A glycine, with no side chain to cover its backbone, sits in a loop at the site considered here, amid arginines, tyrosines and aliphatic residues. The target is a bacterial ferrous iron transporter FeoA-like domain-containing protein, and its partner is a helical minibinder of 70 residues.

Target sequence: MTLDQLNVGEKAKVTGYCRENPQVLRRILEMGLIRGTEVEVARFSPMGDPMEIAVKGYLLSVRLSEASLIEIDSY

Starting binder: QSKDFAEHRIEQIENLVEEAKNGELDKETIELFRIFFDFFVKKILPYIEDPDLKKEAEDISEKSEAVISQ

All structures and binding outcomes here are computational estimates, and none has been measured. Each round makes replacements in the baseline, the best binder so far.

## Round 1: Phe39→His

Binder Phe39, on helix 2, rests against target Glu30. If the binder takes on histidine here, its engagement will likely be enhanced, and this variant becomes the baseline. His39 keeps the same contact. A polar ring may suit the acidic neighbour, but the contacts do not explain the gain.

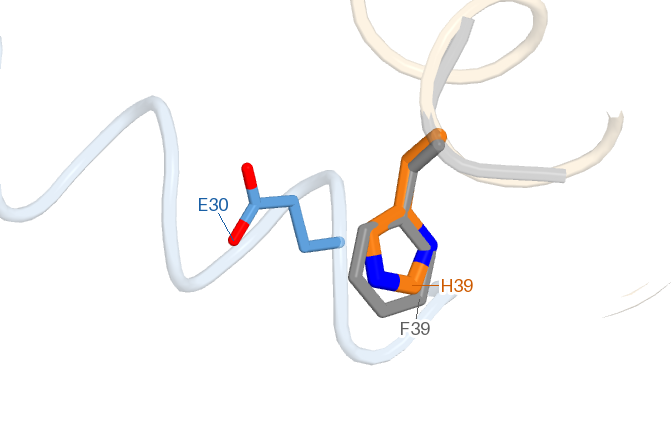
Phe39→His beside target Glu30, with the old side chain gray, the new one orange and the target's residues blue. Only one of the repeated predictions is pictured each time, with dashes for its possible hydrogen bonds; some don't hold up in repeat predictions, and the text doesn't count them.

## Round 2: Gln1→Ser/Leu32→Asp

Binder Gln1 has no lasting contact, while Leu32 lies against target Tyr17, Arg19 and Leu29. Should the binder carry both replacements, its predicted affinity will rise sharply, so both are kept. Ser1 grazes target Gly57 and Tyr58. Asp32 stays against target Leu29 and forms a salt bridge with Arg19. That charge pairing plausibly helps, though neither replacement is tested alone.

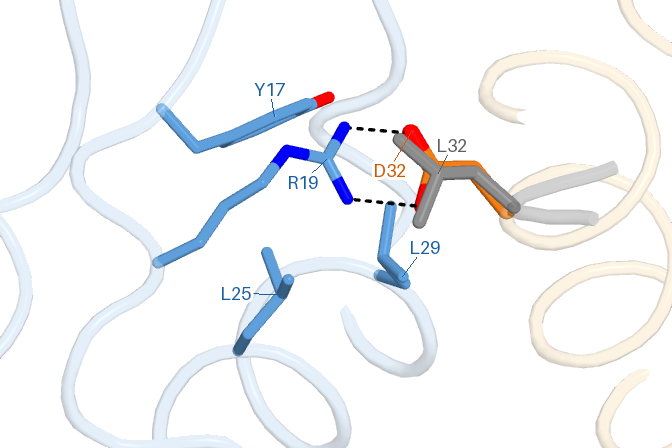
Leu32→Asp with target Tyr17, Arg19, Leu25 and Leu29.

## Round 3: Asp4→Ala/His8→Leu/Thr29→Asp/Asp32→Leu

Binder Asp4 brushes target Lys56, Gly57 and Tyr58, and His8 touches Lys56 and hydrogen-bonds to Tyr58. Binder Thr29 and Asp32 engage target Arg35 and Arg19, respectively. Under these replacements, modelled affinity goes down steeply. Asp29 pairs with target Arg35 and Leu32 gains hydrophobic packing, but Ala4 loses contact, Leu8 releases target Tyr58, and position 32 gives up its salt bridge. The polar losses may outweigh the gains.

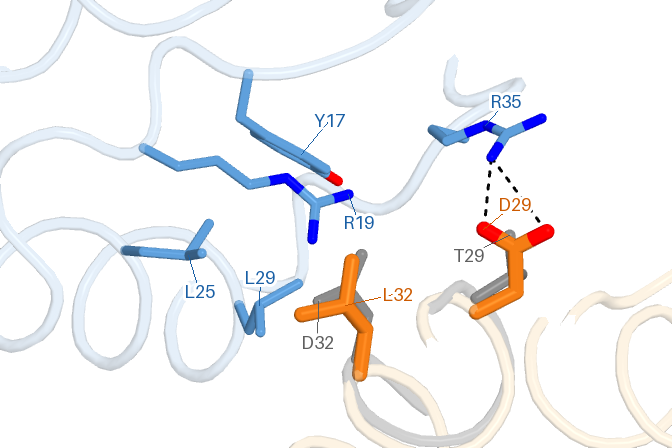
Asp32→Leu/Thr29→Asp with target Tyr17, Arg19, Leu25, Leu29 and Arg35.

## Round 4: Asp4→Asn/Glu11→Leu/Glu28→Asp/Ile35→Ser

Binder Asp4 and Glu11 skim the target around Lys56, Glu28 pairs with target Arg19, and Ile35 leans on target Arg26 and Leu29. If the binder takes on this set, its engagement will likely be severely impaired. No reliable bound arrangement emerges, so new contacts cannot be read. Losing the hydrophobic bulk of Ile35 is one possible cause.

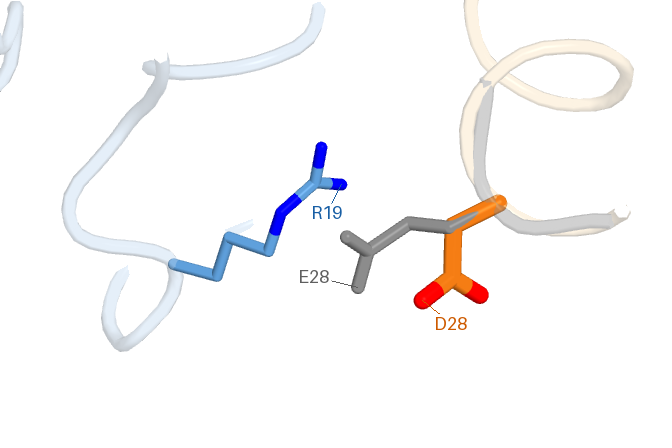
Glu28→Asp near target Arg19, with the variant laid onto the baseline's pose.

## Round 5: Thr29→Glu

Binder Thr29, on helix 2, touches and hydrogen-bonds to target Arg35. Should the binder carry glutamate here, its affinity is expected to rise, and the baseline adopts it. Glu29 lies along the same arginine and forms a salt bridge, probably a better match for a positive side chain than a neutral hydroxyl offers.

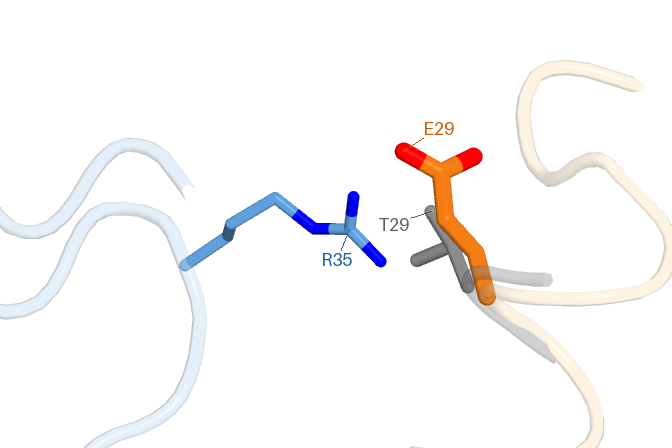
Thr29→Glu beside target Arg35.

## Round 6: Phe5→Tyr/Arg9→Ile/Glu11→Ala/Phe36→Tyr

Binder Phe5 touches target Tyr58, and Arg9 hydrogen-bonds to that tyrosine and the target's Met31 backbone. Glu11 grazes target Lys56, and Phe36 covers target Gly32 and Ile34. Under these replacements, predicted affinity drops sharply. Both new tyrosines retain the packing, but Ile9 and Ala11 lose contact. Binder His8 also releases target Tyr58, and Gln12 its bond to target Gly32, suggesting that disrupted hydrogen bonding along helix 1 is the cost.

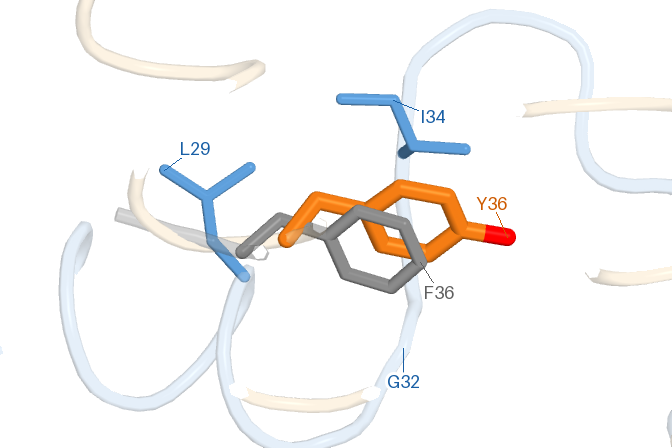
Phe36→Tyr with target Leu29, Gly32 and Ile34.

## Round 7: Ile35→Tyr

Binder Ile35 sits against the target's helical Arg26 and Leu29. If the binder takes on tyrosine here, its engagement will likely be greatly impaired. Tyr35 keeps both partners and adds packing and a hydrogen bond to target Glu30, so the contacts alone do not explain the loss. The large ring may fit this helix less comfortably.

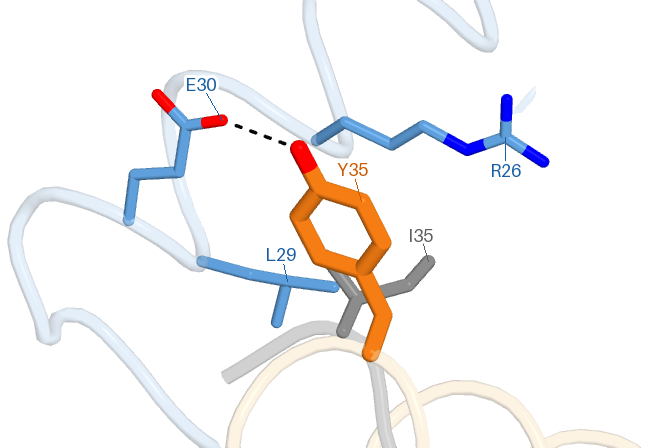
Ile35→Tyr with target Arg26, Leu29 and Glu30.

## Round 8: Phe5→Glu/Glu29→Asp/Asp32→Phe/His39→Ala

Binder Phe5, Glu29 and His39 meet target Tyr58, Arg35 and Glu30, respectively, while Asp32 bridges target Arg19 and Arg35. Should the binder carry this set, its computed affinity will hold steady, and the baseline stays. Glu5, Asp29 and Ala39 keep their partners. Phe32 trades the salt bridges for packing against target Tyr17, Leu25 and Leu29, so an aromatic ring may be another way to occupy this mixed patch.

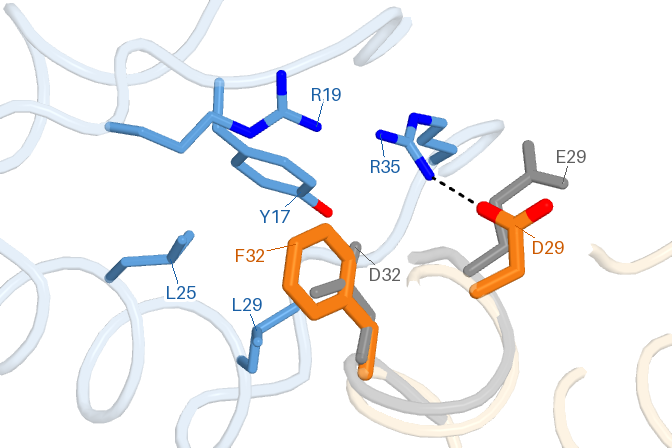
Asp32→Phe/Glu29→Asp with target Tyr17, Arg19, Leu25, Leu29 and Arg35.

## Round 9: Phe5→Trp

Binder Phe5, on helix 1, lies against target Tyr58. Under this replacement, modelled affinity goes down. Trp5 still meets the tyrosine, while binder Arg9 loses its hydrogen bond to it. That bond also disappears in round 8 with no net penalty, so the indole's bulk is perhaps the better explanation.

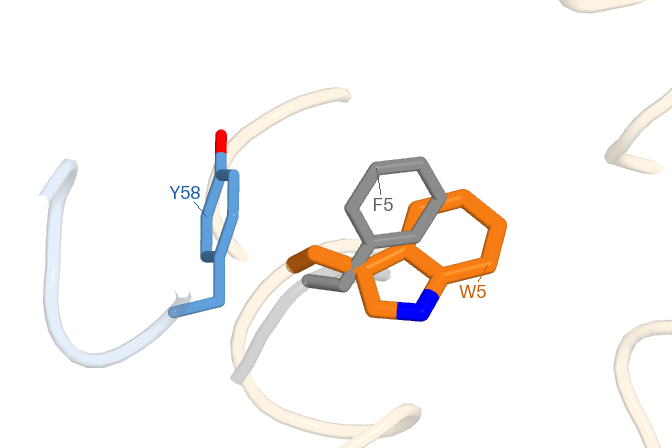
Phe5→Trp beside target Tyr58.

## Round 10: Glu11→Asp/Glu28→Ala/Glu29→Ser/Phe36→Gly

Binder Glu11 brushes target Lys56, Glu28 and Glu29 pair with target Arg19 and Arg35, and Phe36 covers target Gly32 and Ile34. If the binder takes on these smaller residues, its engagement will likely be much weakened. Asp11 and Ala28 make no stable contact, and Ser29 and Gly36 hardly reach the target. Salt bridges and aromatic packing vanish together, and glycine may also loosen helix 2, so the blame cannot be divided.

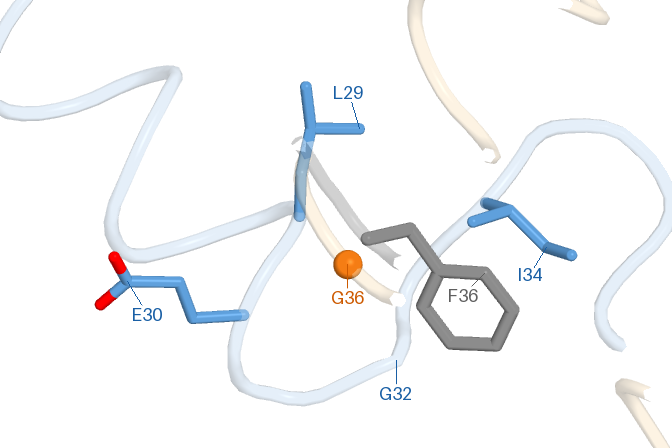
Phe36→Gly with target Leu29, Glu30, Gly32 and Ile34.

## Round 11: Gln12→Ile

Binder Gln12 touches target Ile34 and hydrogen-bonds to the target's Gly32 backbone and Thr37. Should the binder carry isoleucine here, its predicted affinity will fall steeply. Ile12 retains only the Ile34 contact, which binder Leu16 now loses. A hydrocarbon cannot replace the amide's hydrogen bonds, and this single replacement suggests that they anchor helix 1.

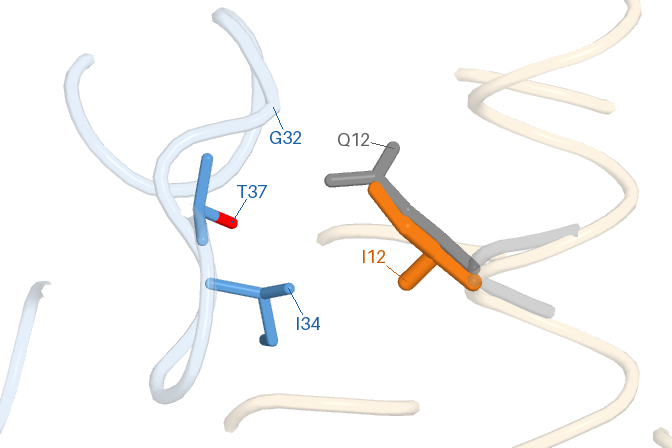
Gln12→Ile with target Gly32, Ile34 and Thr37.

## Round 12: Phe5→Glu

Binder Phe5 rests on target Tyr58. Under this replacement alone, computed affinity holds steady, and the baseline is unchanged. Glu5 also lies against the tyrosine, presumably through its methylene groups, so a ring seems unnecessary here.

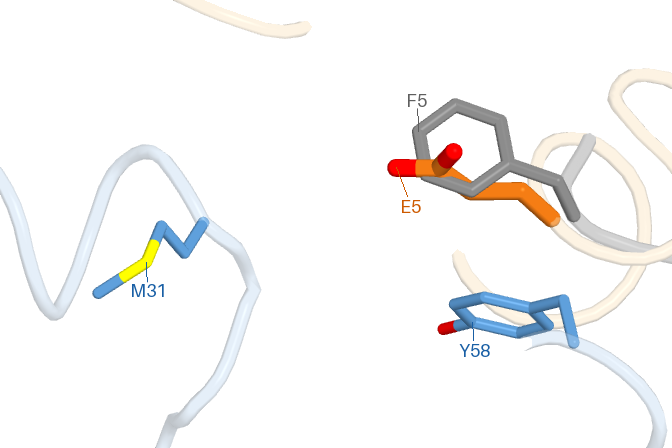
Phe5→Glu with target Met31 and Tyr58.

## Round 13: Glu7→Ala

Binder Glu7, on helix 1, has no regular partner on the target. If the binder takes on alanine here, its engagement will likely be preserved. Ala7 is equally uninvolved, which probably explains the tie, and the baseline keeps Glu7.

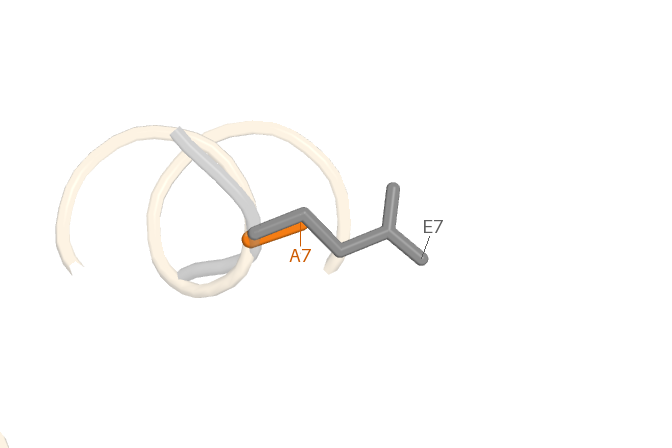
Glu7→Ala, with no target residue close enough to be drawn.

## Round 14: Asp4→Ala/His8→Leu/His39→Phe/Ser69→Asn

Binder Asp4 skims the target near Lys56, His8 hydrogen-bonds to target Tyr58, and His39 to the target's Glu30 backbone. Ser69, on helix 3, lies outside the interface. Should the binder carry this set, its affinity is expected to fall. Leu8 and Phe39 touch target Lys56 and Glu30 without hydrogen bonding, while Ala4 and Asn69 have no partners. Round 3 shares Asp4→Ala/His8→Leu, which casts suspicion on that pair.

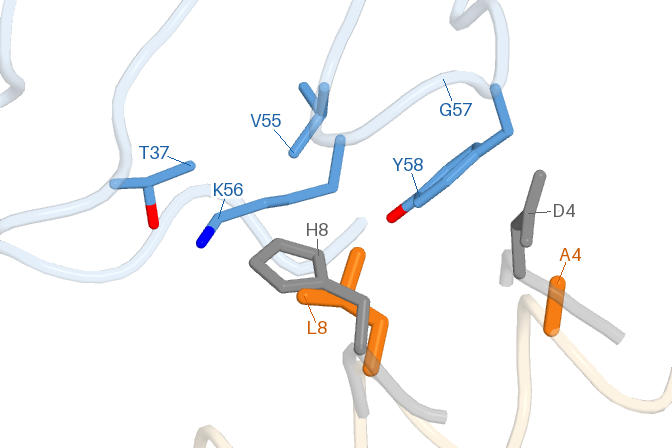
His8→Leu/Asp4→Ala with target Thr37, Val55, Lys56, Gly57 and Tyr58.

## Round 15: Phe5→Glu/Ile13→Leu/Glu29→Asp/His39→Phe

Binder Phe5, Glu29 and His39 meet target Tyr58, Arg35 and Glu30, while Ile13 has no lasting contact. Under these replacements, predicted affinity goes up, and all enter the baseline. Glu5, Asp29 and Phe39 keep the same partners, and binder Arg9 shifts a hydrogen bond from target Tyr58 to the Glu30 backbone, as in round 12. The contacts leave the gain unexplained. Leu13 stays off the target but might adjust the binder's internal packing.

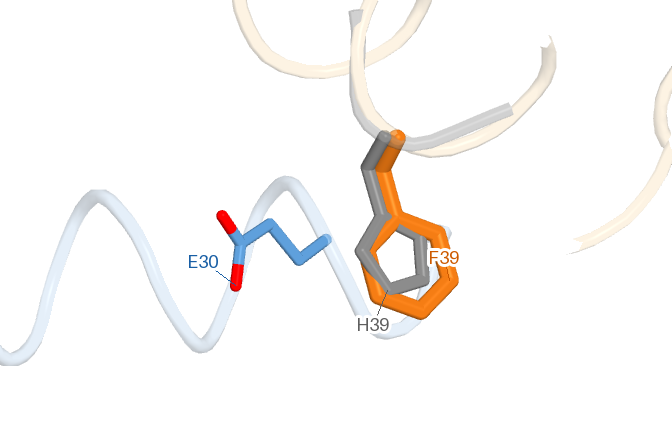
His39→Phe beside target Glu30.

## Round 16: Glu28→Leu/Ser61→Thr

Binder Glu28 forms a salt bridge with target Arg19, and Ser61, on helix 3, has no partner. If the binder takes on this pair, its engagement will likely be preserved, and the baseline stands. Thr61 remains uninvolved, while Leu28 still lies along the arginine. The lost bridge may be dispensable because binder Asp32 also pairs with that residue.

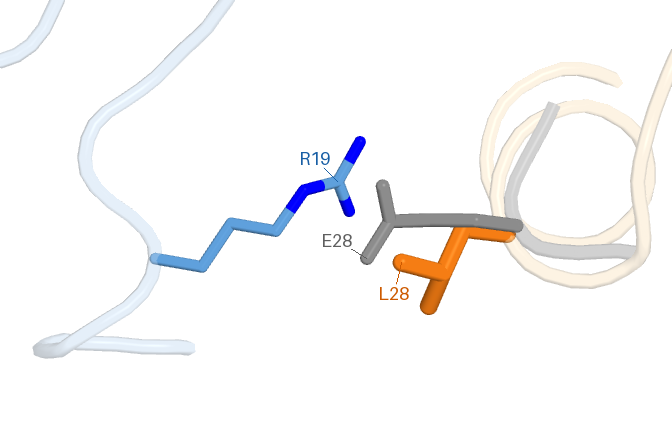
Glu28→Leu beside target Arg19.

## Round 17: Asp29→Glu

Binder Asp29 pairs with target Arg35. Should the binder carry glutamate here, its modelled affinity will hold steady, so Asp29 stays. Glu29 keeps the salt bridge and adds packing, suggesting that charge matters more than length.

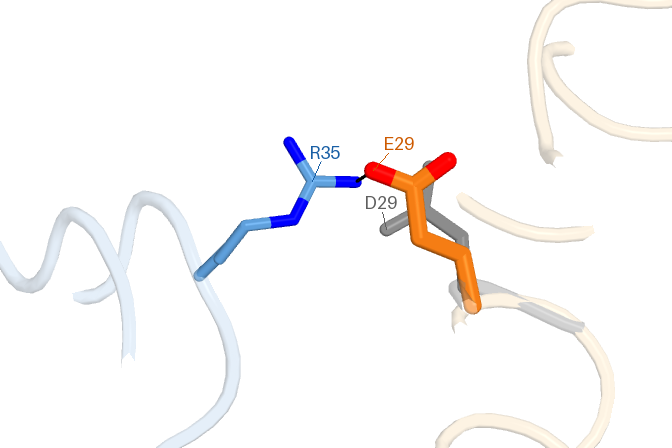
Asp29→Glu beside target Arg35.

## Round 18: Phe39→Ala

Binder Phe39 leans on target Glu30. Under this replacement, predicted affinity holds steady, leaving the baseline as it is. Even Ala39 reaches the glutamate, so the ring seems to add little.

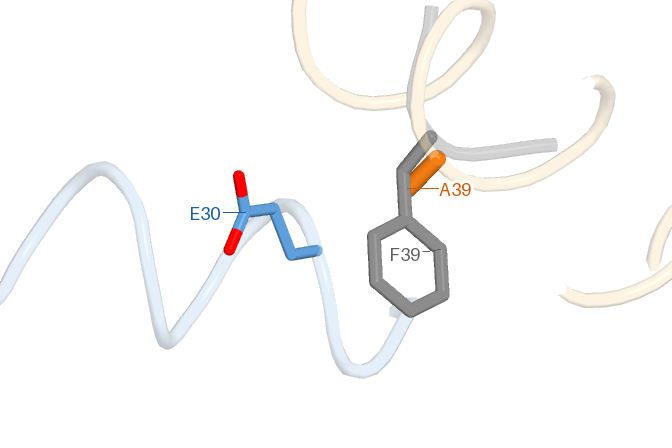
Phe39→Ala beside target Glu30.

## Round 19: Phe39→His

Binder Phe39 again starts against target Glu30. If the binder takes on histidine now, its engagement will likely be preserved, and Phe39 stays. His39 keeps the contact and adds a hydrogen bond to the glutamate's backbone. The same replacement helps in round 1, so its value apparently depends on the surrounding sequence.

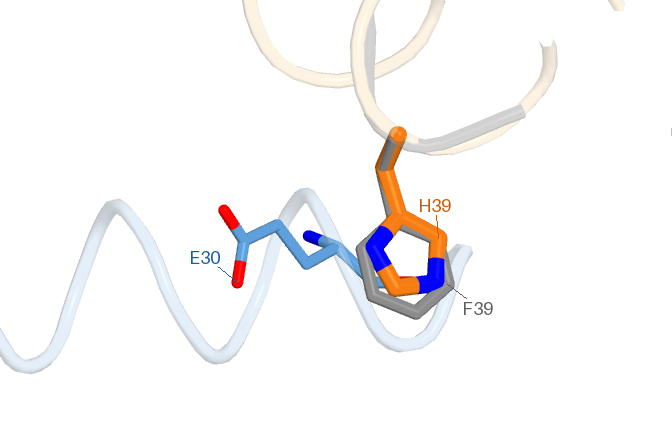
Phe39→His beside target Glu30.

## The best design

The round 15 variant ranks best overall, with a confidently modelled interface and predicted binding far better than the start's. It carries Gln1→Ser/Phe5→Glu/Ile13→Leu/Thr29→Asp/Leu32→Asp.

Final binder: SSKDEAEHRIEQLENLVEEAKNGELDKEDIEDFRIFFDFFVKKILPYIEDPDLKKEAEDISEKSEAVISQ

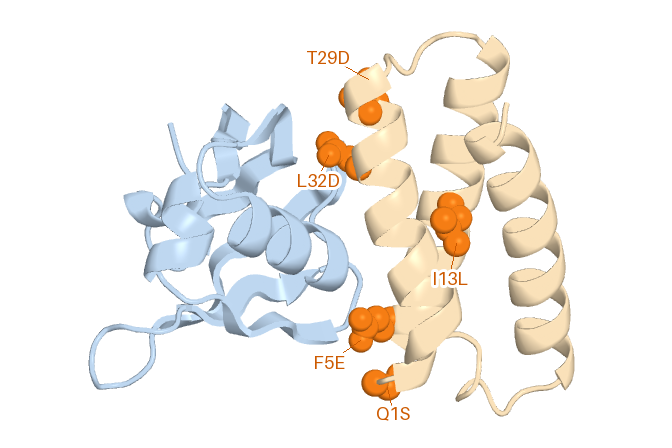
The whole final complex, with the target pale blue, the binder pale orange and side chains that differ from the start as orange spheres.

## What this target wants

On binder helix 1, the predictions favor hydrogen-bonding side chains. Gln12, reaching target Gly32 and Thr37, has the clearest support. His8 against target Tyr58 and Arg9 against the target's Glu30 and Met31 backbone also look valuable, though they are replaced only in combinations.

On helix 2, they favor either acid at position 29 for target Arg35, and aspartate at 32 for target Arg19, with phenylalanine a possible alternative there. Hydrophobic packing comes from Ile35 against target Arg26 and Leu29, and from Phe36 over target Gly32 and Ile34. Binder positions 7, 28 and 39 appear more forgiving, and position 5 accepts phenylalanine or glutamate.

The predictions argue against isoleucine at binder position 12, tyrosine at 35 and tryptophan at 5. Less directly, they also disfavor leucine at 8 or 32, and stripping helix 2 of acids and hydrophobic bulk together.